# Editing an antibody against deoxyribose-phosphate aldolase

The target was deoxyribose-phosphate aldolase from the Microgenomates group, possibly just one domain of the enzyme. The site combined a helix, neighboring strands and loops, with hydrophobic side chains lying among charged ones. All structures and binding changes described here were computed, not measured.

Target: MNSINPKVLDFANHSADATEKDIQKLCEAVLQYGFNSAFVNPIHVKLAKSYVQDKAKVGTVISFPLGQDIRDVKIHSIREAIQDGADELDVVPR

Starting antibody variable domains: VH: EVQLLESGGRLVQPGGSLTLSCAASGFTIEDYYMSWLRQAPGKGLEWVSGIIALAGIPYYAASVKGRFTISRDNSKNTLYLQMNSLTADDTAVYYCAKDEREESGAYGMDYWGQGTLVTVSS VL: DIQMTQSPSTLSASVGDRVNITCRASQSILGYLAWYQQKPGKAPKFLMYKASILYTGVPSRFSGSGSGTEFTLTISSLQPDDFATYYCQHYSMKTRTFGQGTKVEIK

Here is the predicted structure of the unmutated complex.
Amino acid sequence: MNSINPKVLDFANHSADATEKDIQKLCEAVLQYGFNSAFVNPIHVKLAKSYVQDKAKVGTVISFPLGQDIRDVKIHSIREAIQDGADELDVVPR
Amino acid sequence: EVQLLESGGRLVQPGGSLTLSCAASGFTIEDYYMSWLRQAPGKGLEWVSGIIALAGIPYYAASVKGRFTISRDNSKNTLYLQMNSLTADDTAVYYCAKDEREESGAYGMDYWGQGTLVTVSS
Amino acid sequence: DIQMTQSPSTLSASVGDRVNITCRASQSILGYLAWYQQKPGKAPKFLMYKASILYTGVPSRFSGSGSGTEFTLTISSLQPDDFATYYCQHYSMKTRTFGQGTKVEIK
């Protein structure tokens, strides 16, 4: 069995019903196990960043899951996520 | 079939200005994180500037911030680097490069152009 | 900007040797490290990202390890095609920095 290096893993919760408490638990796990990043829905980027600060990165998804947002909407979502502190973006392609 | 072709490098006097171009083919430039990098003769690689996919937000190395401007023209599928206030330290071969990840950004540059030489000398 | 320091600057080795190249960051970059290979007169080739994930088509004799501030590129059995200069690069921030390079030469 090959061991997995946690530093190459992202840890995610971008379910539709993720709560702020779920995001806190996610971020605590990221810090405890030394994952590179926490991936969250865009509305939780600020919160996740407040927990991990400079000890891990925060990623988010754009146009998840269908990739069907109009291009200008994708662009605005990207700008807002970066402004909120997102370090990584996973943009669902059209 | 991905190609990146840099052009515009030439001899420029200190304090001068120059615009480099990078014509892209085989992919849509707007959909990728794009970078300018440079390598002084006999020296190592230096990242100069990047521009993110879609939103087009630019980032700069400290050594060039305020002097250089990265931009793109999506209709021409071309990346640009406007260089102002040039000094001898800016003498290098300049490369443009494409990130390997579509839209998501910035893990590593998998396709590079051939480079264009900028020489800053009196 | 984060400084990246490689060691050694130059390494002499024979085909079949195990080669280790070290990269040290001036502050933690977590696992956000990439490695590149460059041959004279050519543009660099992307080898791996996240310190240890190989880019497509890179031979399995290449491997990477490390996190935080110290990283290692390993070539398990050096081949003739592997004589080149190797660069580490962080991408943990908006800006990026390359190490100064490690030249792997034929002994």
């Amino acid at each position: 069995m090959n061991s997995i290096n946690p530093k190459v893993l992202d840890f995610a919760n971008h379910s539709a019903d993720a709560t702020e408490k779920d995001i806190q638990k996610l971020c605590e796990a990221v810090l405890q196990y030394g994952f590179n990043s926490a991936f969250v829905n865009p509305i939780h980027v600020k919160l996740a960043k407040s927990y991990v600060q400079d000890k891990a990165k925060v990623g988010t998804v754009i146009s998840f899951p269908l990739g069907q947002d109009i291009r200008d909407v994708k662009i605005h979502s990207i700008r807002e996520a970066i402004q909120d502190g997102a370090d990584e973006l996973d943009v669902v392609p059209r | 079939e991905v190609q990146l072709l840099e052009s515009g490098g030439r001899l420029v006097q200190p304090g001068g200005s120059l615009t480099l171009s990078c014509a892209a083919s085989g992919f849509t430039i707007e959909d990728y994180y794009m970078s300018w990098l440079r390598q002084a003769p006999g020296k190592g690689l230096e990242w100069v500037s990047g521009i993110i996919a879609l939103a087009g937000i630019p980032y700069y190395a400290a050594s060039v911030k305020g002097r250089f401007t990265i931009s793109r023209d999506n209709s021409k599928n071309t990346l640009y680097l406007q260089m102002n206030s040039l000094t001898a330290d800016d003498t290098a071969v300049y490369y443009c490069a494409k990130d390997e990840r579509e839209e998501s950004g910035a893990y590593g540059m998998d396709y590079w152009g051939q480079g264009t030489l900028v020489t800053v000398s009196s | 900007d984060i400084q990246m320091t490689q060691s050694p600057s130059t390494l002499s080795a024979s085909v079949g040797d195990r080669v280790n190249i070290t990269c040290r960051a001036s502050q933690s970059i977590l696992g956000y490290l990439a490695w590149y290979q460059q041959k004279p007169g050519k543009a660099p080739k992307f080898l791996m990202y996240k310190a240890s994930i190989l880019y497509t088509g890179v031979p399995s004799r290449f491997s990477g390890s490390g996190s935080g501030t110290e990283f290692t590129l390993t070539i398990s059995s050096l081949q003739p095609d592997d004589f080149a200069t190797y660069y580490c690069q962080h991408y943990s921030m908006k800006t990026r920095t390359f190490g100064q390079g490690t030249k792997v030469e034929i002994k």

Numbering runs sequentially along each chain, not by an antibody scheme. Each mutant was compared with the parent sequence, the best design up to that point.

1. Heavy-chain Leu54, which rested against target Ile78, was changed to Gly. Heavy-chain Tyr59 to Phe and Ser104 to Asn altered residues that only grazed the target. The mutant ranked far lower, and no reliable complex emerged. Glycine may have loosened the CDR-H2 loop, but the edits could not be separated.

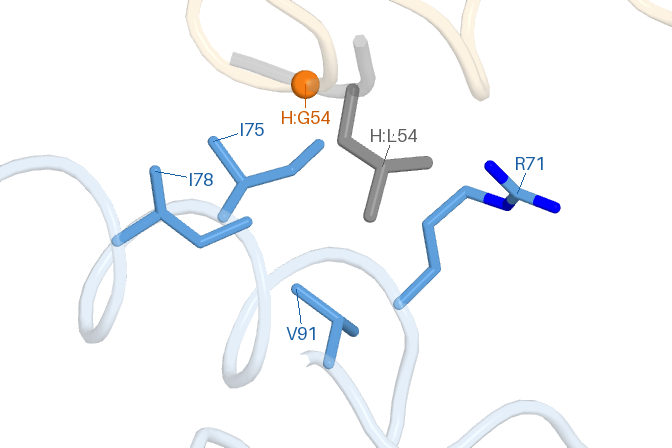
Heavy-chain Leu54 to Gly near target Ile75 and Ile78, with the old side chain gray, the new residue orange and the target blue. Each close-up shows one of several predicted models, with close polar atoms joined by dashes; the discussion ignores those that don't recur across predictions.

2. Heavy-chain Asp31 to Thr replaced a salt-bridge partner of target Arg71, and light-chain Ser92 to Asp altered a residue whose backbone hydrogen-bonded to target Lys57. Heavy-chain Leu54 to Ala and Tyr107 to Asp completed the set. Predicted binding was essentially unchanged. Both interactions disappeared and Ala54 only brushed the helix, but light-chain Met93 gained contact with target Asp87 and Leu89, perhaps compensating.

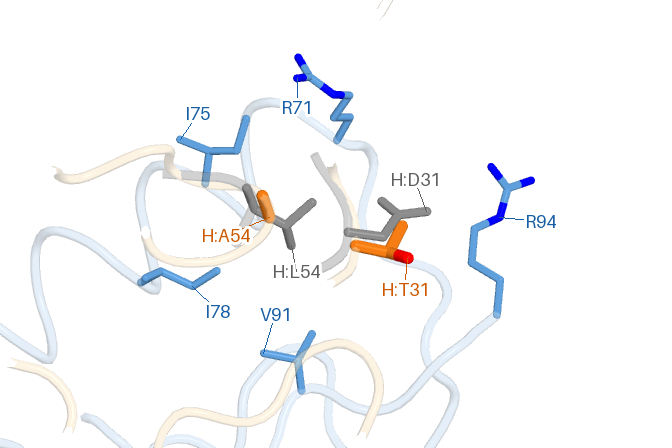
Heavy-chain Leu54 to Ala and Asp31 to Thr near target Arg71 and Ile78.

3. The edits were heavy-chain Ala55 to Ser and light-chain Leu30 to Tyr, Ser52 to Ala and Ser92 to Asp. Ala55 had touched target Ile78 and Arg79, and Leu30 target Ala56 and Lys57. Much weaker binding was predicted, with no dependable pose. Added polarity at 55 or bulk at 30 might have disturbed those contacts.

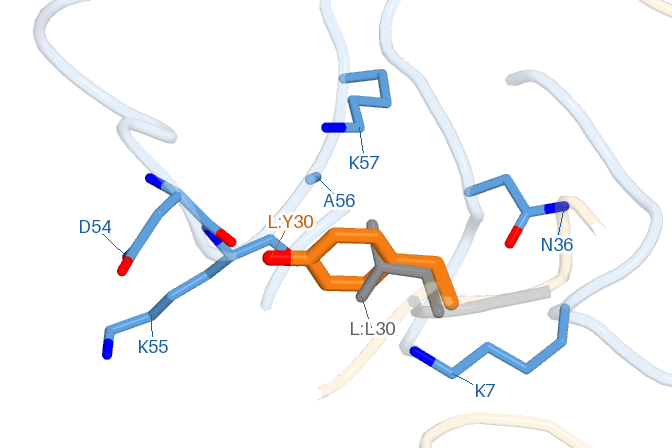
Light-chain Leu30 to Tyr beside target Ala56 and Lys57.

4. In CDR-H3, heavy-chain Glu103, lying against target Val91, became Ser, and the loosely engaged Ser104 became Asp. This mutant ranked level with the parent sequence. Ser103 kept the Val91 contact, and Asp104 hydrogen-bonded to the backbone of target Leu89. The cost of placing a charge against a hydrophobic residue may have offset that bond.

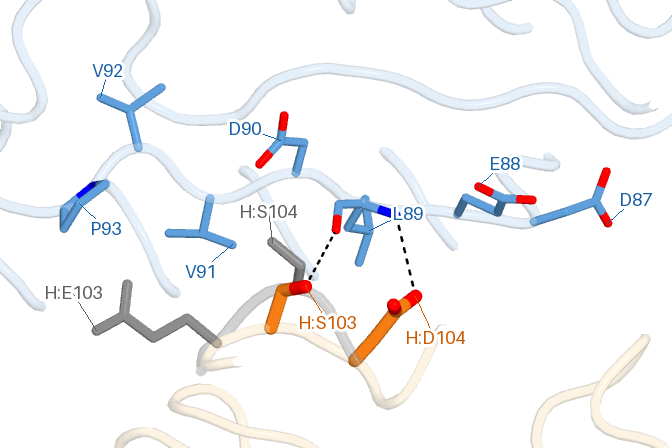
Heavy-chain Glu103 to Ser and Ser104 to Asp along target Leu89 to Val91.

5. Four heavy-chain edits came together: Asp31 to Ser, Ile52 to Leu, Leu54 to Val and Arg101 to Thr. Ile52 had skimmed the helix, and Arg101 had formed a salt bridge with target Asp90. The ranking fell steeply, and the pose was uncertain. Removing partners of both target Arg71 and Asp90 was one possible cause.

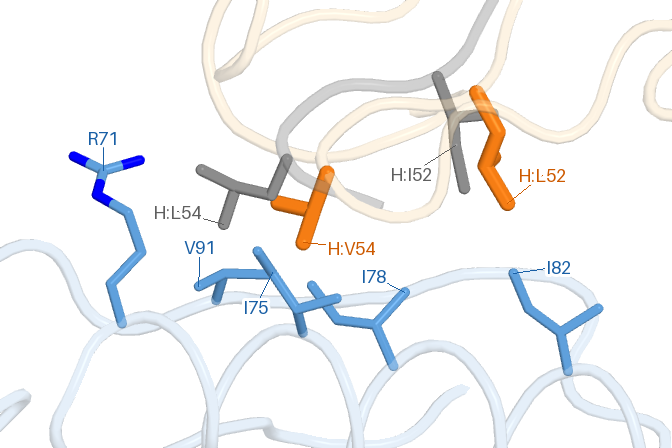
Heavy-chain Leu54 to Val and Ile52 to Leu near target Ile78 and Ile82.

6. Heavy-chain Leu54 and Ile57, which contacted target Ile78 and Arg79 respectively, both became Lys, alongside heavy-chain Tyr107 to Val and light-chain Leu30 to Ile. The mutant was predicted to bind far more weakly and could not be placed with confidence. Two lysines facing an already positive helix plausibly caused repulsion.

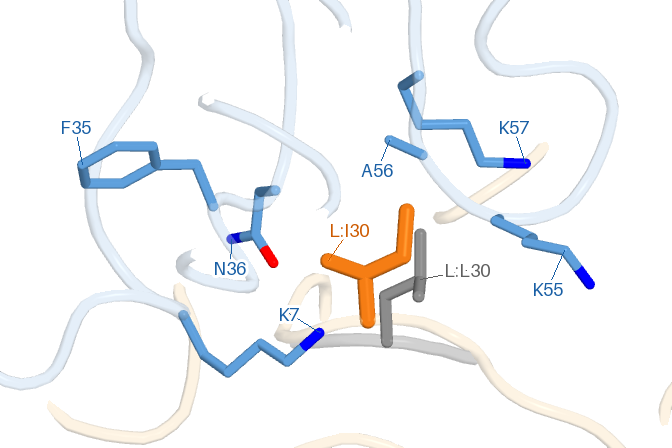
Light-chain Leu30 to Ile near target Asn36, Ala56 and Lys57.

7. The same helix-facing pair was edited as heavy-chain Leu54 to Asn and Ile57 to Leu. Heavy-chain Arg101 to Tyr and light-chain Ser92 to Phe put rings where residues had bonded to target Asp90 and Lys57. This combination ranked much lower, without a trustworthy structure. Polar Asn may have suited Ile78 poorly, though any of the four could have contributed.

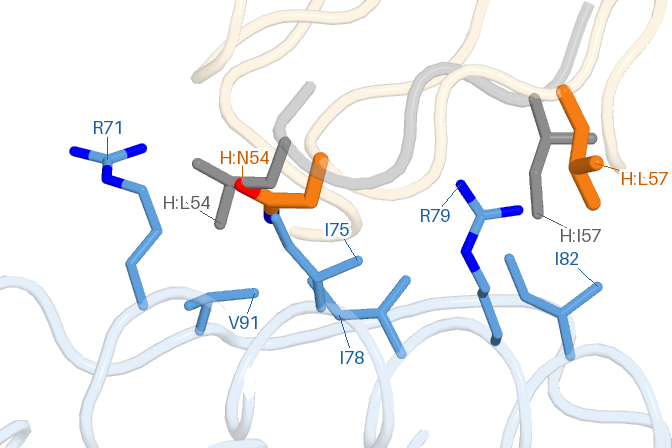
Heavy-chain Leu54 to Asn and Ile57 to Leu near target Ile78 and Arg79.

8. Heavy-chain Glu30 to Asp and Asp31 to Glu swapped the two acids paired with target Arg71, accompanied by heavy-chain Leu54 to Met and Ser104 to Asn. The ranking hardly moved. Asp30 held its salt bridge, Glu31 lost contact, and Met54 spread across target Arg71, Lys74, Ile75 and Ile78. That broader packing may have been canceled by the lost bridge and by heavy-chain Arg72 approaching the like-charged Arg71.

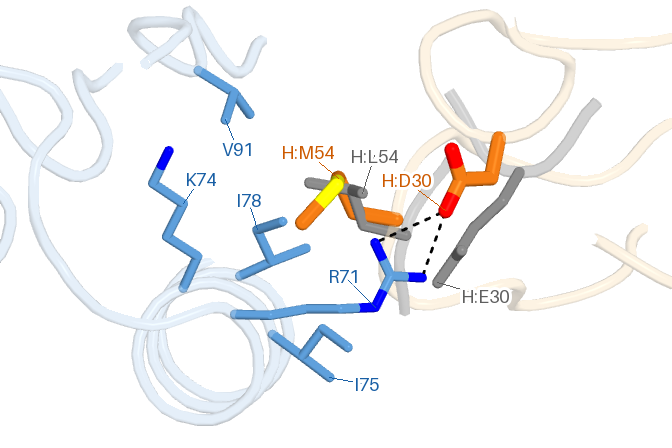
Heavy-chain Leu54 to Met and Glu30 to Asp near target Arg71, Lys74 and Ile78.

9. Heavy-chain Leu54, on target Ile78, became Ile, and light-chain Ser52, at the edge of target Val8, became Phe. Tighter binding was predicted, and the mutant became the parent sequence. Ile54 retained Ile78, Phe52 covered target Ile4 and Val8, and light-chain Met93 reached target Ile82 and Asp87. Extra hydrophobic burial probably outweighed lost contacts, including the light-chain Ser92 hydrogen bond, although neither edit was tested alone.

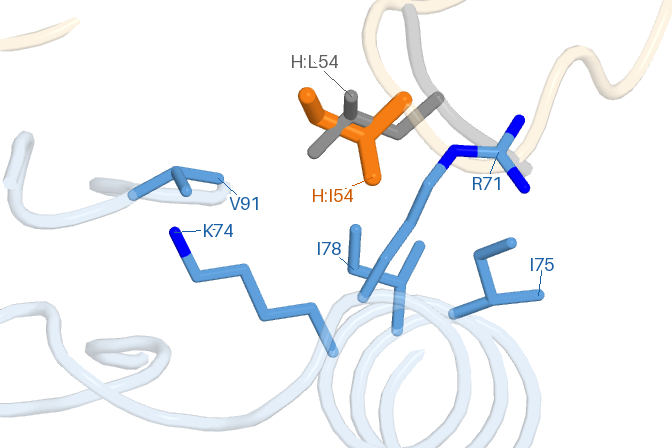
Heavy-chain Leu54 to Ile near target Ile75 and Ile78.

10. Heavy-chain Ile57 to Pro altered the contact with target Arg79, while heavy-chain Tyr107 to Val shrank a residue close to target Glu88 and Leu89. The mutant ranked far below the parent sequence, and its placement was doubtful. Proline may have distorted CDR-H2, but Val107 had also been present in mutant 6 and remained a suspect.

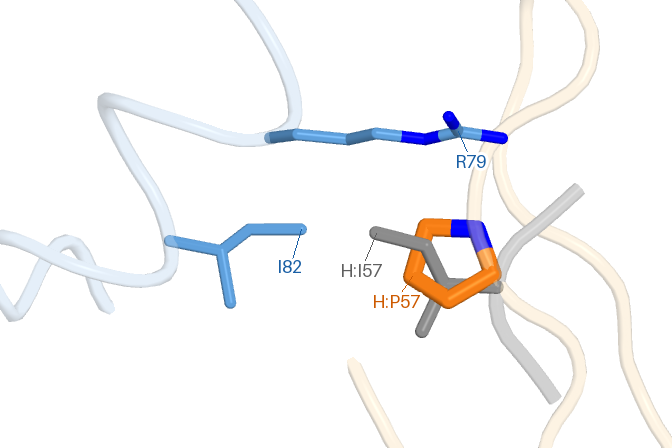
Heavy-chain Ile57 to Pro beside target Arg79 and Ile82.

11. Light-chain Tyr32 to His, Lys50 to Phe and Met93 to Tyr joined heavy-chain Ser104 to Arg. Tyr32 had touched target Asn36 and Lys57 and hydrogen-bonded to Glu88, Lys50 had paired with target Asp10, and Met93 had lain against target Ile82, Asp87 and Leu89. Predicted binding weakened greatly, leaving no credible pose. Disturbing three light-chain contacts at once was probably too much.

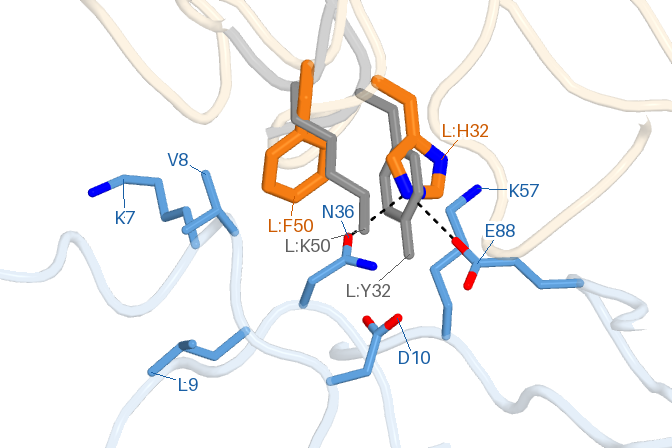
Light-chain Tyr32 to His and Lys50 to Phe near target Asp10, Asn36 and Glu88.

12. Light-chain Leu30 to Ile and Tyr32 to Asp changed both residues contacting target Lys57, while heavy-chain Ile52 to Val trimmed a marginal helix contact. The mutant ranked lower. Asp32 formed a salt bridge with Lys57 but reached neither Asn36 nor Glu88, and the bonds from light-chain Gly31 and Lys50 vanished. One new charge pair apparently could not replace the network around tyrosine.

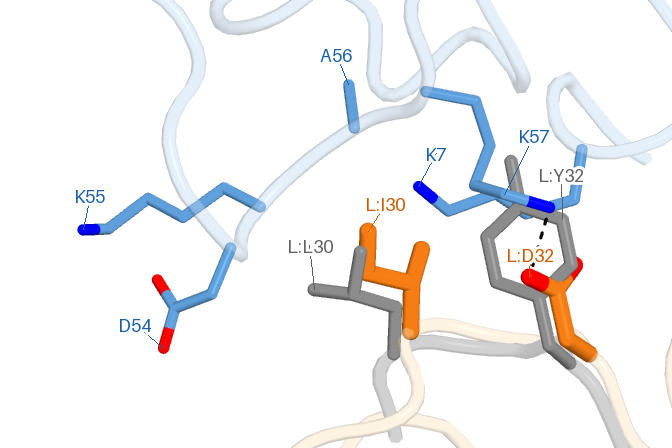
Light-chain Leu30 to Ile and Tyr32 to Asp near target Ala56 and Lys57.

13. Heavy-chain Glu30, paired with target Arg71, became Asp, and light-chain Gly31, whose backbone bonded to target Asn36, became Asn. This mutant was predicted to bind much more weakly. Both positions still bonded to their partners, so the contacts did not explain the drop. Since mutant 8 had tolerated Asp30, suspicion fell on losing glycine's backbone freedom.

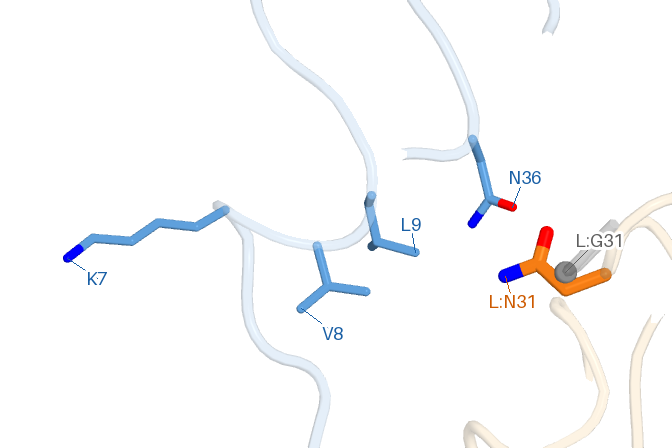
Light-chain Gly31 to Asn near target Lys7 and Asn36.

14. Heavy-chain Glu30 to Asp, opposite target Arg71, returned with heavy-chain Glu102 to Pro, Glu103 to Ser and Ser104 to Phe, three positions without stable contacts in the parent sequence. The mutant ranked higher and was carried forward. Pro102 and Phe104 made backbone-to-backbone hydrogen bonds with target Val91 and Leu89 respectively, and the Phe ring covered both residues. Heavy-chain Ile54 shifted from target Ile78 toward Arg71 and Lys74. CDR-H3 seemed to pair with the target strand, perhaps helped by shedding two acids near Asp90.

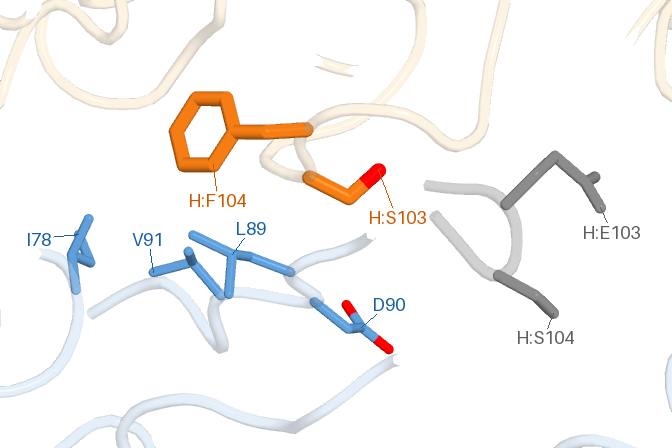
Heavy-chain Ser104 to Phe and Glu103 to Ser along target Leu89, Asp90 and Val91.

15. Heavy-chain Ala106, just reaching target Glu88, became Ser. Light-chain Ile53, which had no lasting contact, became Asn, and light-chain Met93, on target Ile82, Asp87 and Leu89, became Leu. The prediction was for tighter binding, so all three edits entered the parent sequence. Ser106 hydrogen-bonded to Glu88, Leu93 kept only Ile82, and Asn53 stayed unengaged. The new hydroxyl offered a plausible, though unisolated, explanation.

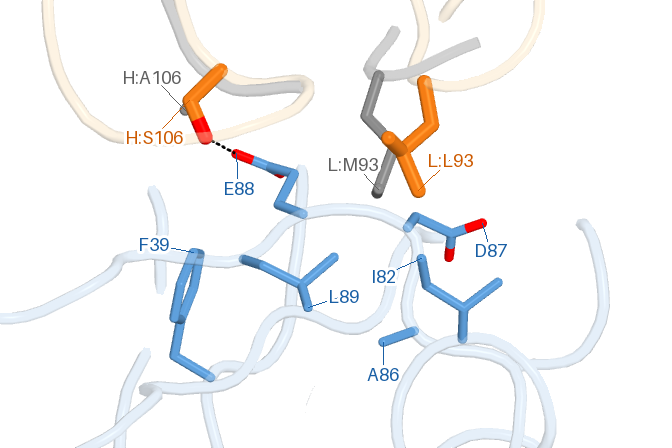
Light-chain Met93 to Leu and heavy-chain Ala106 to Ser near target Ile82 and Glu88.

16. Heavy-chain Asp30 to Glu, heavy-chain Ile57 to Val and light-chain Leu30 to Ile made conservative changes opposite target Arg71, Arg79 and Lys57, respectively. The mutant ranked below the parent sequence. Those contacts survived and others appeared, but heavy-chain Ile54 and Ser103 lost hydrogen bonds to the target, and heavy-chain Phe104 left Val91. Small shape changes may have unsettled the strand pairing.

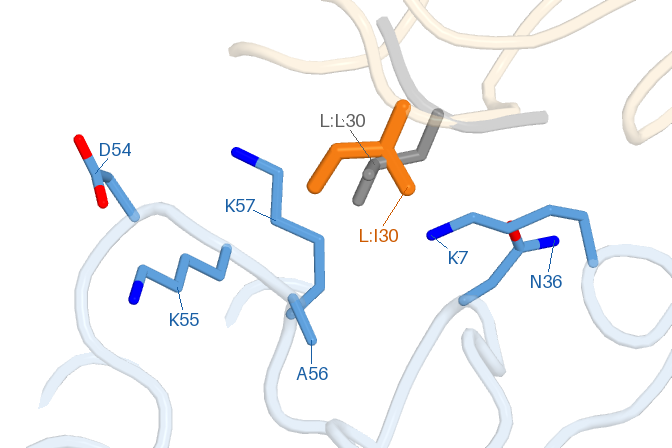
Light-chain Leu30 to Ile near target Lys7, Asn36 and Lys57.

Mutant 15, carrying the edits from mutants 9 and 14 as well, was the best design. It ranked far above the start and had a confidently predicted interface.

Final sequence: VH: EVQLLESGGRLVQPGGSLTLSCAASGFTIDDYYMSWLRQAPGKGLEWVSGIIAIAGIPYYAASVKGRFTISRDNSKNTLYLQMNSLTADDTAVYYCAKDERPSFGSYGMDYWGQGTLVTVSS VL: DIQMTQSPSTLSASVGDRVNITCRASQSILGYLAWYQQKPGKAPKFLMYKAFNLYTGVPSRFSGSGSGTEFTLTISSLQPDDFATYYCQHYSLKTRTFGQGTKVEIK

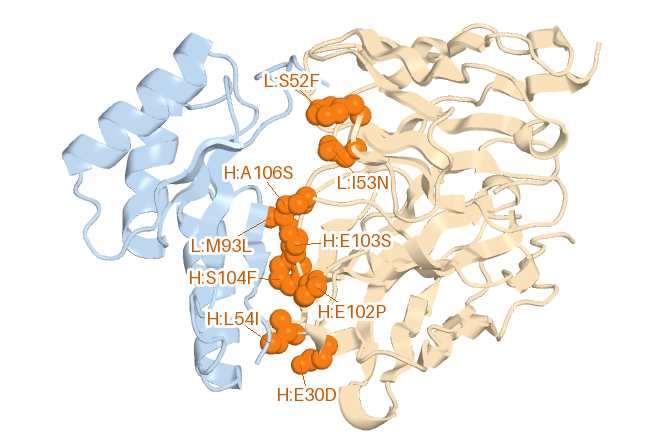
The final complex, with the target pale blue, the antibody pale orange and side chains that differ from the start as orange spheres.

The predictions favored a CDR-H3 that paired with the backbone of target Leu89 and Val91. Heavy-chain Pro102, Ser103 and Phe104 supplied the hydrogen bonds, with an aromatic ring covering target Ile78, Leu89 and Val91. Target Glu88 was best served by hydroxyls from heavy-chain Ser106 and light-chain Tyr32, plus the positive charge of light-chain Lys50.

Along the helix, the favored pattern was an acid at heavy-chain 30 for target Arg71, Ile at heavy-chain 54 and 57, Ala at heavy-chain 55, and a hydrophobic light-chain 93 against target Ile82. At the target loops, it was light-chain Leu30 and Gly31.

Mutants ranked lower when they put lysines against the helix, replaced heavy-chain Ile57 or Arg101, or changed light-chain positions 30 to 32. Because edits always came in groups, these were combinations the predictions disfavored rather than firm rules for single residues.